The target is a NUDIX domain-containing protein from Paenibacillus polymyxa.

Target sequence: MSFFTEEEMYLEPNAALIFAYYDAQLIFTHHRRRGWELPGGKREFGESILQTAIRELYEETGGEAERIEPIAQYVGYENDKVNFVKTVFIAMVAKIGKPINNNETDYIKLVYDPPTANEILENDEFSILLKDRVYELALNLCKDHRYSQIKKSERRGPYSAFKNK

Starting minibinder: MRFSDELTVQDLRAIIRRFRRVARRHGHPGAQELLERLRRYMEEGNREEIKAVIRELIEVADNSGYPVFRPVLRVLLRRLEDE

Predicted structure:
Amino acid sequence: MSFFTEEEMYLEPNAALIFAYYDAQLIFTHHRRRGWELPGGKREFGESILQTAIRELYEETGGEAERIEPIAQYVGYENDKVNFVKTVFIAMVAKIGKPINNNETDYIKLVYDPPTANEILENDEFSILLKDRVYELALNLCKDHRYSQIKKSERRGPYSAFKNK
Amino acid sequence: MRFSDELTVQDLRAIIRRFRRVARRHGHPGAQELLERLRRYMEEGNREEIKAVIRELIEVADNSGYPVFRPVLRVLLRRLEDE
Repeated sequence: MSFFTEEEMYLEPNAALIFAYYDAQLIFTHHRRRGWELPGGKREFGESILQTAIRELYEETGGEAERIEPIAQYVGYENDKVNFVKTVFIAMVAKIGKPINNNETDYIKLVYDPPTANEILENDEFSILLKDRVYELALNLCKDHRYSQIKKSERRGPYSAFKNK
Repeated sequence: MRFSDELTVQDLRAIIRRFRRVARRHGHPGAQELLERLRRYMEEGNREEIKAVIRELIEVADNSGYPVFRPVLRVLLRRLEDE
């Protein structure tokens, strides 16, 4: 596995993984077969990777990105050859509507204190796709990023009385 | 880390192609007219008209048969507005 934070190192991506935050809470999606994971998926023909990220987030969680940007890229291997090149995004979600595609995913959850990599490894409810170094490396980048810290209700002027509970 | 926040012409061209294909399949001639205007404004580099047409497309996106276009268009519009 190769993990890059510098854009100059990036390869042509064919998949996206999204660390999406709503009201400073990380959005997890439940895959019917794999368990809890983060939104993501393969690029469709004719999409940019940005469009892939926005689409997968919306389809799997109903989350509508307000701001979204890449933070890293990683290469996954299967049988000693490149299986995917995945761009990792951080997204600030404006609202959560109804998911479009429910064939593969069924629930979401919002997590204020995301589990550690070790907690994920020790919990069979989490997808095998989160049980590598990428979750920990990317989560560390997200912790210092503005999109993970903004509480929507707290940004309204005279209406800033809304609080995270 | 540095990823460009700039809207790329390729992102807009990709959304135009996909939206046009879906709109043709679902019979939305109003959306096709807007997409042709967007293509033309992009060739001219007319930034304010590009933003205006994107706002119109957002209003009709849910009727396109592929509501994913709405969040994509909103991200692209916001990037244009942030400049």

All the structures and binding effects described here are computed, not measured.

The first variant mutates the binder's valine 68 and valine 75, both in helix 4, to leucine. Val68 rests against target Arg55 and Tyr58, and Val75 against Ile54, Ala65 and Ile68. Predicted binding falls far below that of the parent, the best design so far. No reliable complex emerges, perhaps because at least one site cannot accommodate the longer side chain.

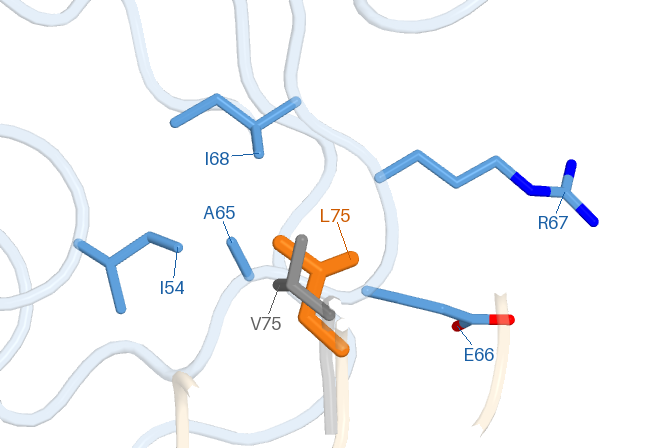
Valine 75 to leucine near target Ile54, Ala65 and Ile68, with the old side chain gray, the new one orange and target residues blue. The close-ups each come from a single predicted structure, whose polar contacts are dashed; the description keeps to bonds found in a majority of the models.

Next come alanine 14 to leucine, isoleucine 15 to arginine, proline 67 to isoleucine and arginine 78 to asparagine. Ala14 and Ile15, in helix 1, graze target Gln51, Pro67 grazes Tyr58, and Arg78 forms a salt bridge with Glu66. Relative to the parent, this is predicted to be a much poorer binder. Its placement is uncertain, and no single mutation can be blamed.

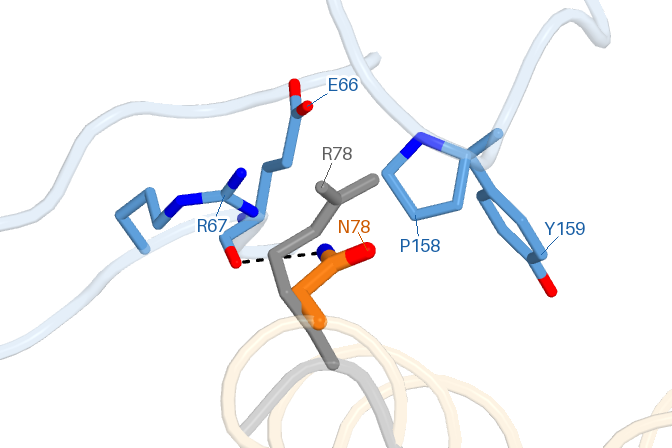
Arginine 78 to asparagine, with target Glu66 and Arg67.

Arginine 18 to serine replaces a binder residue that pairs with target Glu44 and Glu47 but also lies near the positive Arg55. It would seem that predicted affinity stays about where it was. Ser18 hydrogen-bonds to target Gln51; that bond and relief from charge repulsion may offset the lost salt bridges.

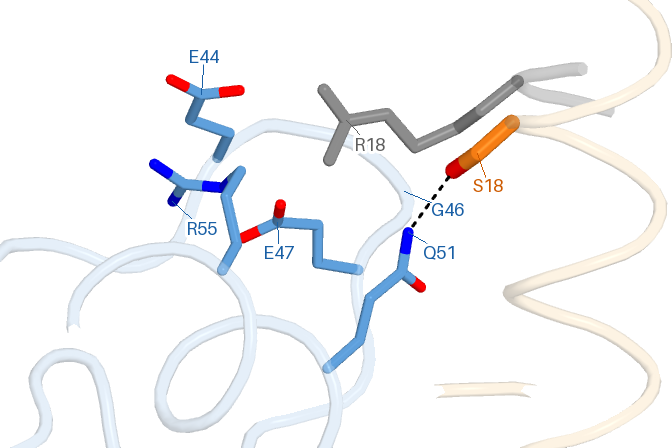
Arginine 18 to serine, with target Glu44, Glu47, Gln51 and Arg55.

Arginine 79 to glutamate reverses the charge of a binder side chain that hydrogen-bonds to the backbone of target Ile68. Modelled binding worsens. Glu79 finds no lasting partner, and binder Arg18 loses its salt bridge to Glu47. Arginine can donate a hydrogen bond to a backbone carbonyl and glutamate cannot, which probably matters here.

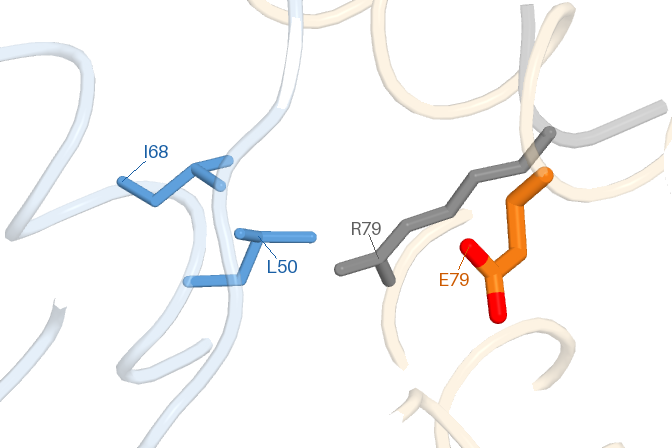
Arginine 79 to glutamate, with target Leu50 and Ile68.

Isoleucine 15 to histidine and proline 67 to tyrosine put aromatic rings where the binder only brushes target Gln51, and Tyr58 and Ile100, respectively. The prediction makes this a major setback, with no dependable binding mode. The rings may crowd the interface, or losing proline may alter helix 4.

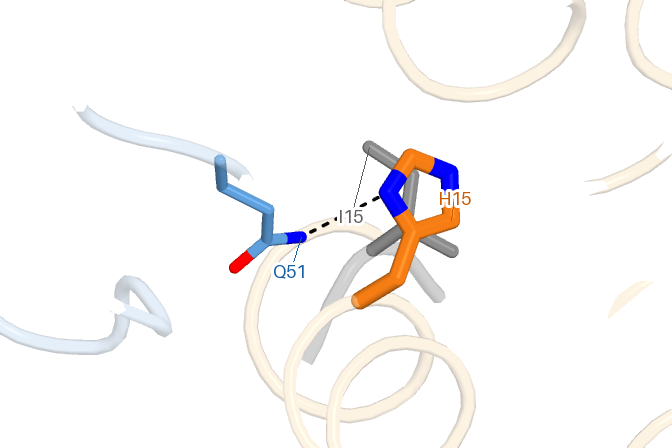
Isoleucine 15 to histidine beside target Gln51.

Proline 71 to methionine changes the binder residue lying against target Ile54, Tyr58 and Glu64. Computed binding is essentially flat. Met71 keeps those neighbours, and binder Leu76 now reaches Leu50, but Arg74 loses its salt bridge to Glu64. The site appears to accept a longer nonpolar side chain, with gains and losses balancing.

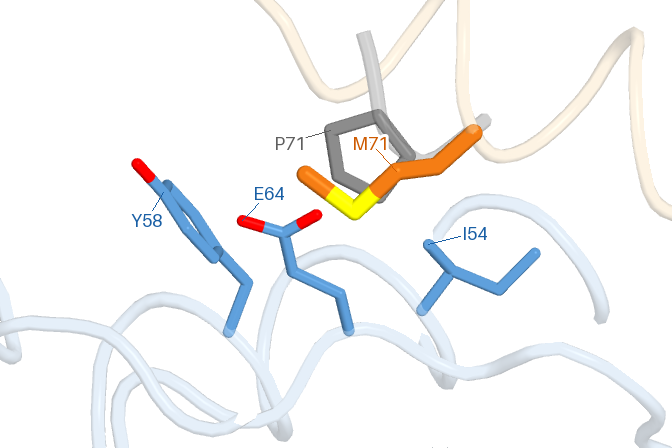
Proline 71 to methionine, with target Ile54, Tyr58 and Glu64.

Proline 71 to aspartate is then combined with valine 75 to alanine, altering two binder residues that meet target Ile54. The result is predicted to be a far weaker binder than the parent, and cannot be placed with confidence. Aspartate would bring negative charge against a nonpolar patch and Glu64, while alanine would leave a gap; either could be responsible.

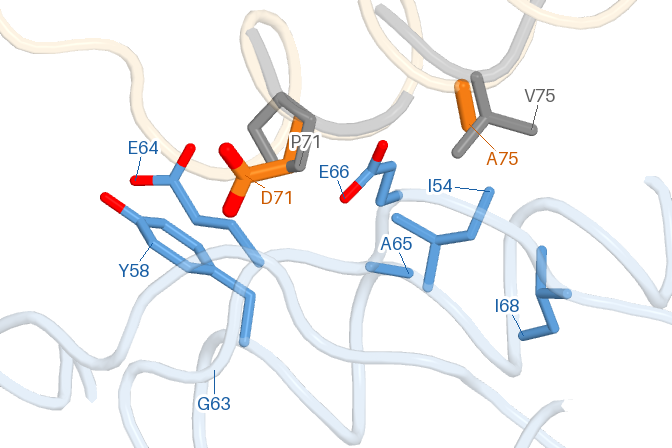
Proline 71 to aspartate and valine 75 to alanine, laid onto the parent's pose, with target Ile54, Tyr58, Glu64 and Ile68.

Another variant makes methionine 1 to tyrosine, phenylalanine 3 to valine, isoleucine 15 to glycine and arginine 79 to methionine. Met1 skims target Tyr10 and Pro70, Phe3 lies on Pro70, Ile15 brushes Gln51, and Arg79 bonds to the Ile68 backbone. Affinity comes out lower in the model. Tyr1 reaches target Glu69 and Met79 reaches Leu50, but Val3 loses contact. The missing Arg79 hydrogen bond is again a suspect, though glycine could also weaken helix 1.

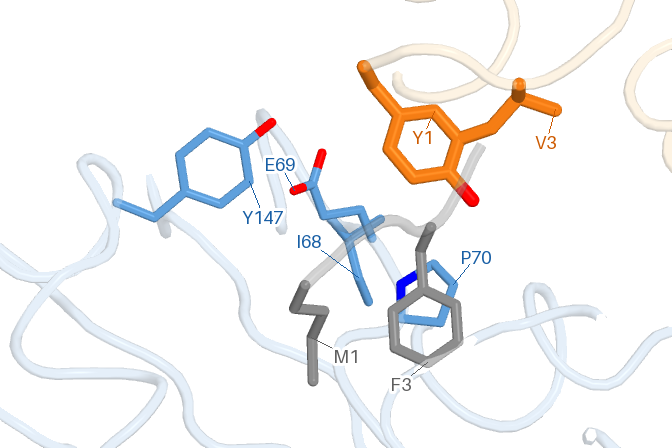
Methionine 1 to tyrosine and phenylalanine 3 to valine, with the old binder laid onto the new pose, near target Glu69 and Pro70.

Arginine 2 to serine and phenylalanine 3 to tyrosine alter the binder's N-terminus, where Arg2 grazes target Glu7 and Phe3 covers Pro70. Predicted binding holds. Neither new residue keeps a consistent contact, suggesting that this end contributes little.

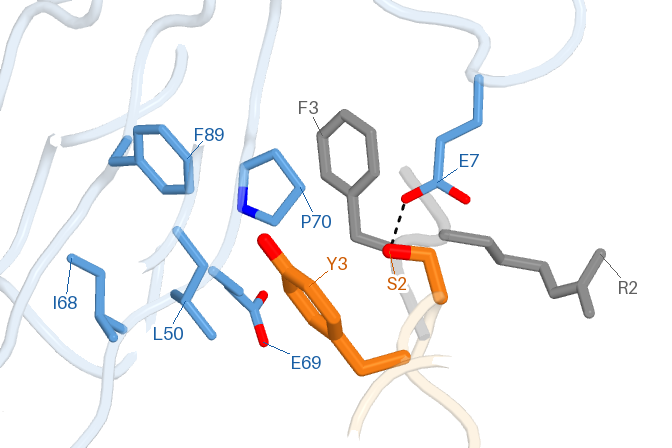
Arginine 2 to serine and phenylalanine 3 to tyrosine, with the old binder laid onto the new pose, near target Glu7 and Pro70.

Arginine 70 to leucine replaces a binder residue that hydrogen-bonds to target Tyr58 and pairs with Glu64. This is likely a severe setback for predicted binding. Leu70 does not engage the target, and binder Val68 slips off Tyr58. As a lone mutation, it is good evidence that arginine's reach and charge matter here.

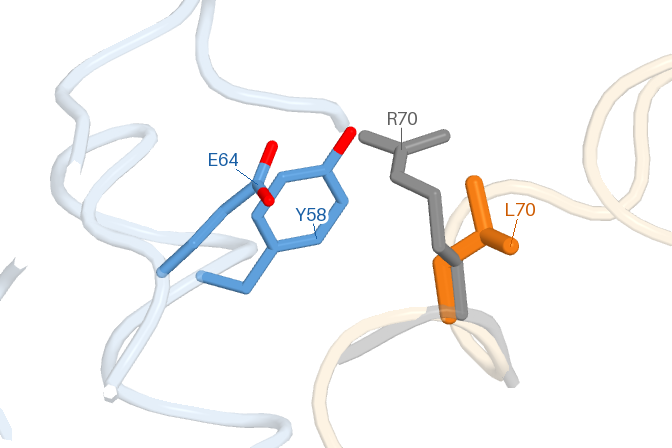
Arginine 70 to leucine, with target Tyr58 and Glu64.

Methionine 1 to valine, alanine 14 to histidine, valine 68 to aspartate and aspartate 82 to leucine come together. Met1 and Ala14 make glancing contacts, Val68 lies on target Arg55 and Tyr58, and Asp82 pairs with Arg67. Computed binding is sharply down, with no convincing complex. Lost nonpolar packing, a lost salt bridge and crowding at binder position 14 are all plausible causes.

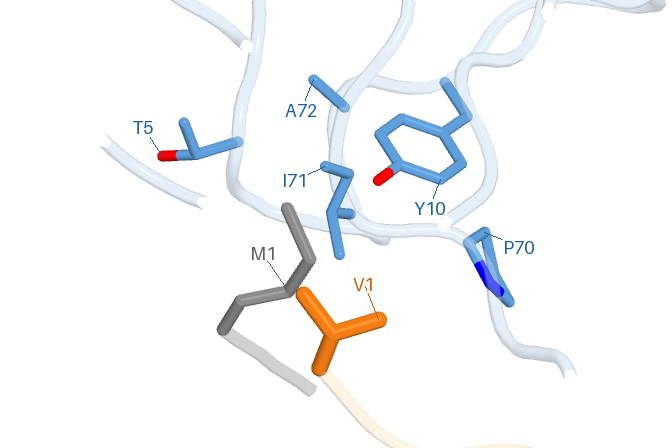
Methionine 1 to valine, with target Tyr10 and Pro70.

Proline 71 to leucine is paired with arginine 78 to asparagine. Pro71 meets target Ile54, Tyr58 and Glu64, while Arg78 pairs with Glu66 but sits near the positive Arg67. Relative to the parent, this is a better predicted binder, and it becomes the new parent. Leu71 keeps the same neighbours, and Asn78 hydrogen-bonds to the Glu66 backbone and rests on Arg67, although binder Arg74 lets go of Glu64. Leucine may fill its site better, or removing the arginine may ease repulsion; the two cannot be separated.

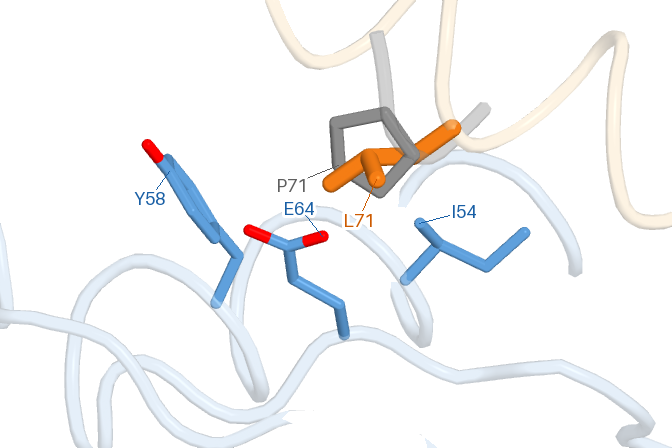
Proline 71 to leucine, with target Ile54, Tyr58 and Glu64.

On that background come aspartate 11 to glutamate, isoleucine 15 to leucine, asparagine 78 to isoleucine and aspartate 82 to glutamate. Asp11 bonds to target Ser48 and touches Leu50, Ile15 brushes Gln51, Asn78 contacts Glu66 and Arg67, and Asp82 pairs with Arg67. Modelled affinity appears higher, and all four are carried forward. The partners hardly change, with Ile78 exchanging a hydrogen bond for packing along Glu66 and Arg67. The new residues generally favor helices more than the old, which may help collectively.

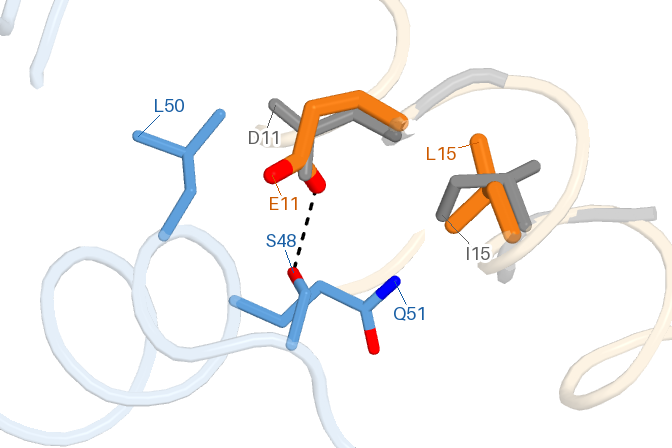
Aspartate 11 to glutamate and isoleucine 15 to leucine, with target Ser48, Leu50 and Gln51.

Glycine 30 to aspartate changes a position in binder helix 2 with no regular target contact. Computed binding is about the same, so the parent stays. Asp30 also remains clear of the target.

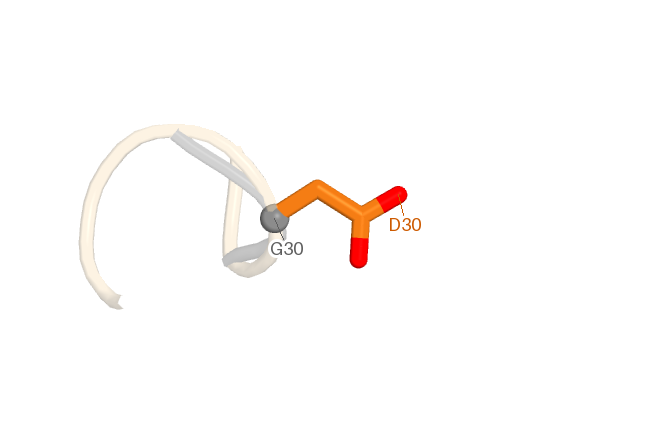
Glycine 30 to aspartate, with no target residue close enough to draw.

Alanine 14 to valine and valine 72 to isoleucine slightly enlarge two binder residues. Ala14 skims target Ser48 and Gln51, and Val72 lies against Gln51 and Ile54. The pair is a predicted improvement and joins the parent. Ile72 keeps its neighbours, Val14 also grazes Gly46, and binder Glu11 and Arg18 gain hydrogen bonds to Gln51, while Leu71 leaves Ile54. A snugger fit around Gln51 is a reasonable explanation, without crediting either mutation alone.

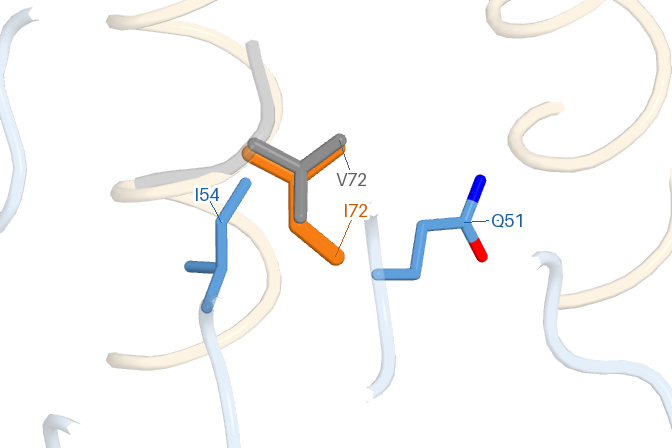
Valine 72 to isoleucine, with target Gln51 and Ile54.

Glutamate 83 to alanine trims the binder's C-terminal residue, which has no persistent partner. Predicted binding is level, and the mutation is not kept. Ala83 makes no lasting contact either, so the charge here seems dispensable.

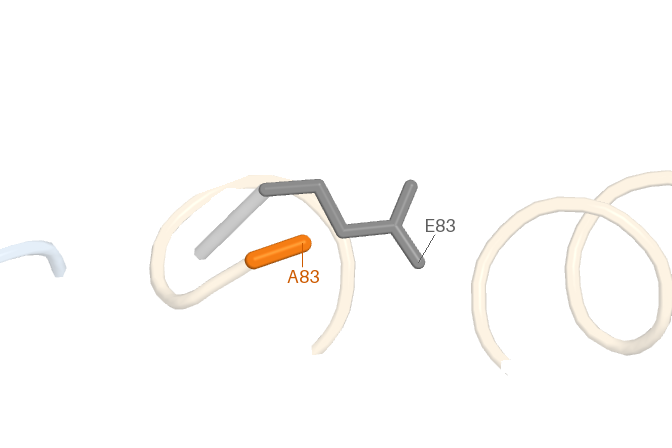
Glutamate 83 to alanine, with no target residue close enough to draw.

Arginine 13 to tyrosine changes a position in binder helix 1 that does not engage the target. Relative to the parent, it gives a better predicted binder and is retained. Tyr13 stays off the target too, though binder Arg74 gains a salt bridge to Glu66. The effect is presumably indirect, and the contacts do not show how it arises.

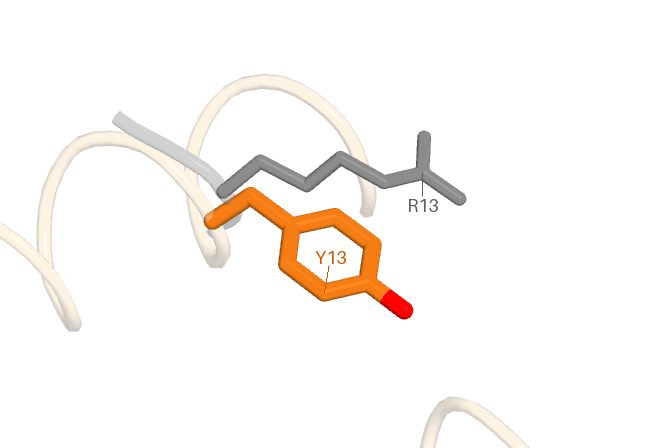
Arginine 13 to tyrosine, with no target residue close enough to draw.

Glutamate 11 to lysine is combined with isoleucine 78 to tyrosine. Glu11 hydrogen-bonds to target Ser48 and Gln51 and touches Leu50, while Ile78 lies on Glu66. It would seem that computed affinity ends up far lower. The binder shifts: Lys11 rests on Glu47 and Ser48 without those hydrogen bonds, Tyr78 moves onto Arg67, and binder Arg18 and Arg74 lose their bonds to Gln51 and Glu66. Charge reversal probably disrupts the polar network, but the bulky tyrosine may contribute.

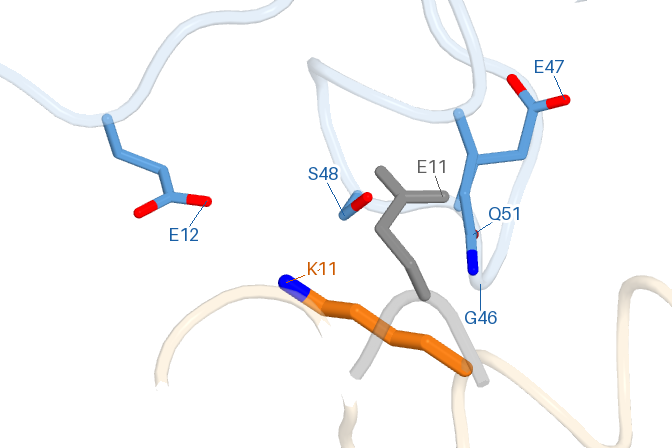
Glutamate 11 to lysine, with the old binder laid onto the new pose, near target Glu47, Ser48 and Gln51.

The best design is therefore the variant that introduced Tyr13, which also carries Glu11, Val14, Leu15, Leu71, Ile72, Ile78 and Glu82. It is predicted to bind far better than the starting design, with a confidently modelled interface.

Final minibinder: MRFSDELTVQELYVLIRRFRRVARRHGHPGAQELLERLRRYMEEGNREEIKAVIRELIEVADNSGYPVFRLILRVLLIRLEEE

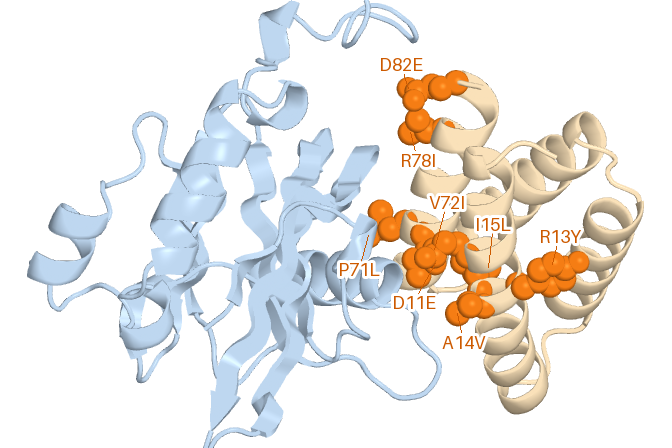
The final complex, with the target pale blue, the binder pale orange and side chains that differ from the start as orange spheres.

The predictions favor a binder that lays helix 4 across target Ile54, Arg55, Tyr58 and Ile68 with moderately sized nonpolar residues: Val68, Leu71, Ile72 and Val75, with Pro67 beside them. Polar contacts border this patch. Binder Arg70 pairing with target Glu64 and Arg79 bonding to the Ile68 backbone have the clearest support from single mutations. Further along the same target strand, the best design sets Arg74 and Ile78 against Glu66, and Glu82 against Arg67.

On binder helix 1, the predictions favor an acidic residue at 11 to bond with target Ser48 and Gln51, a small nonpolar residue at 14, leucine at 15 and, for unclear reasons, tyrosine at 13. Position 18 tolerates serine in the starting design, and positions 2, 3, 30 and 83 seem permissive. The predictions argue against giving up Arg70 or Arg79. Less certainly, since these mutations came in groups, they disfavor acids at 68 or 71, resizing Val75, lysine at 11, and bulky or charged replacements at 14, 15 and 67.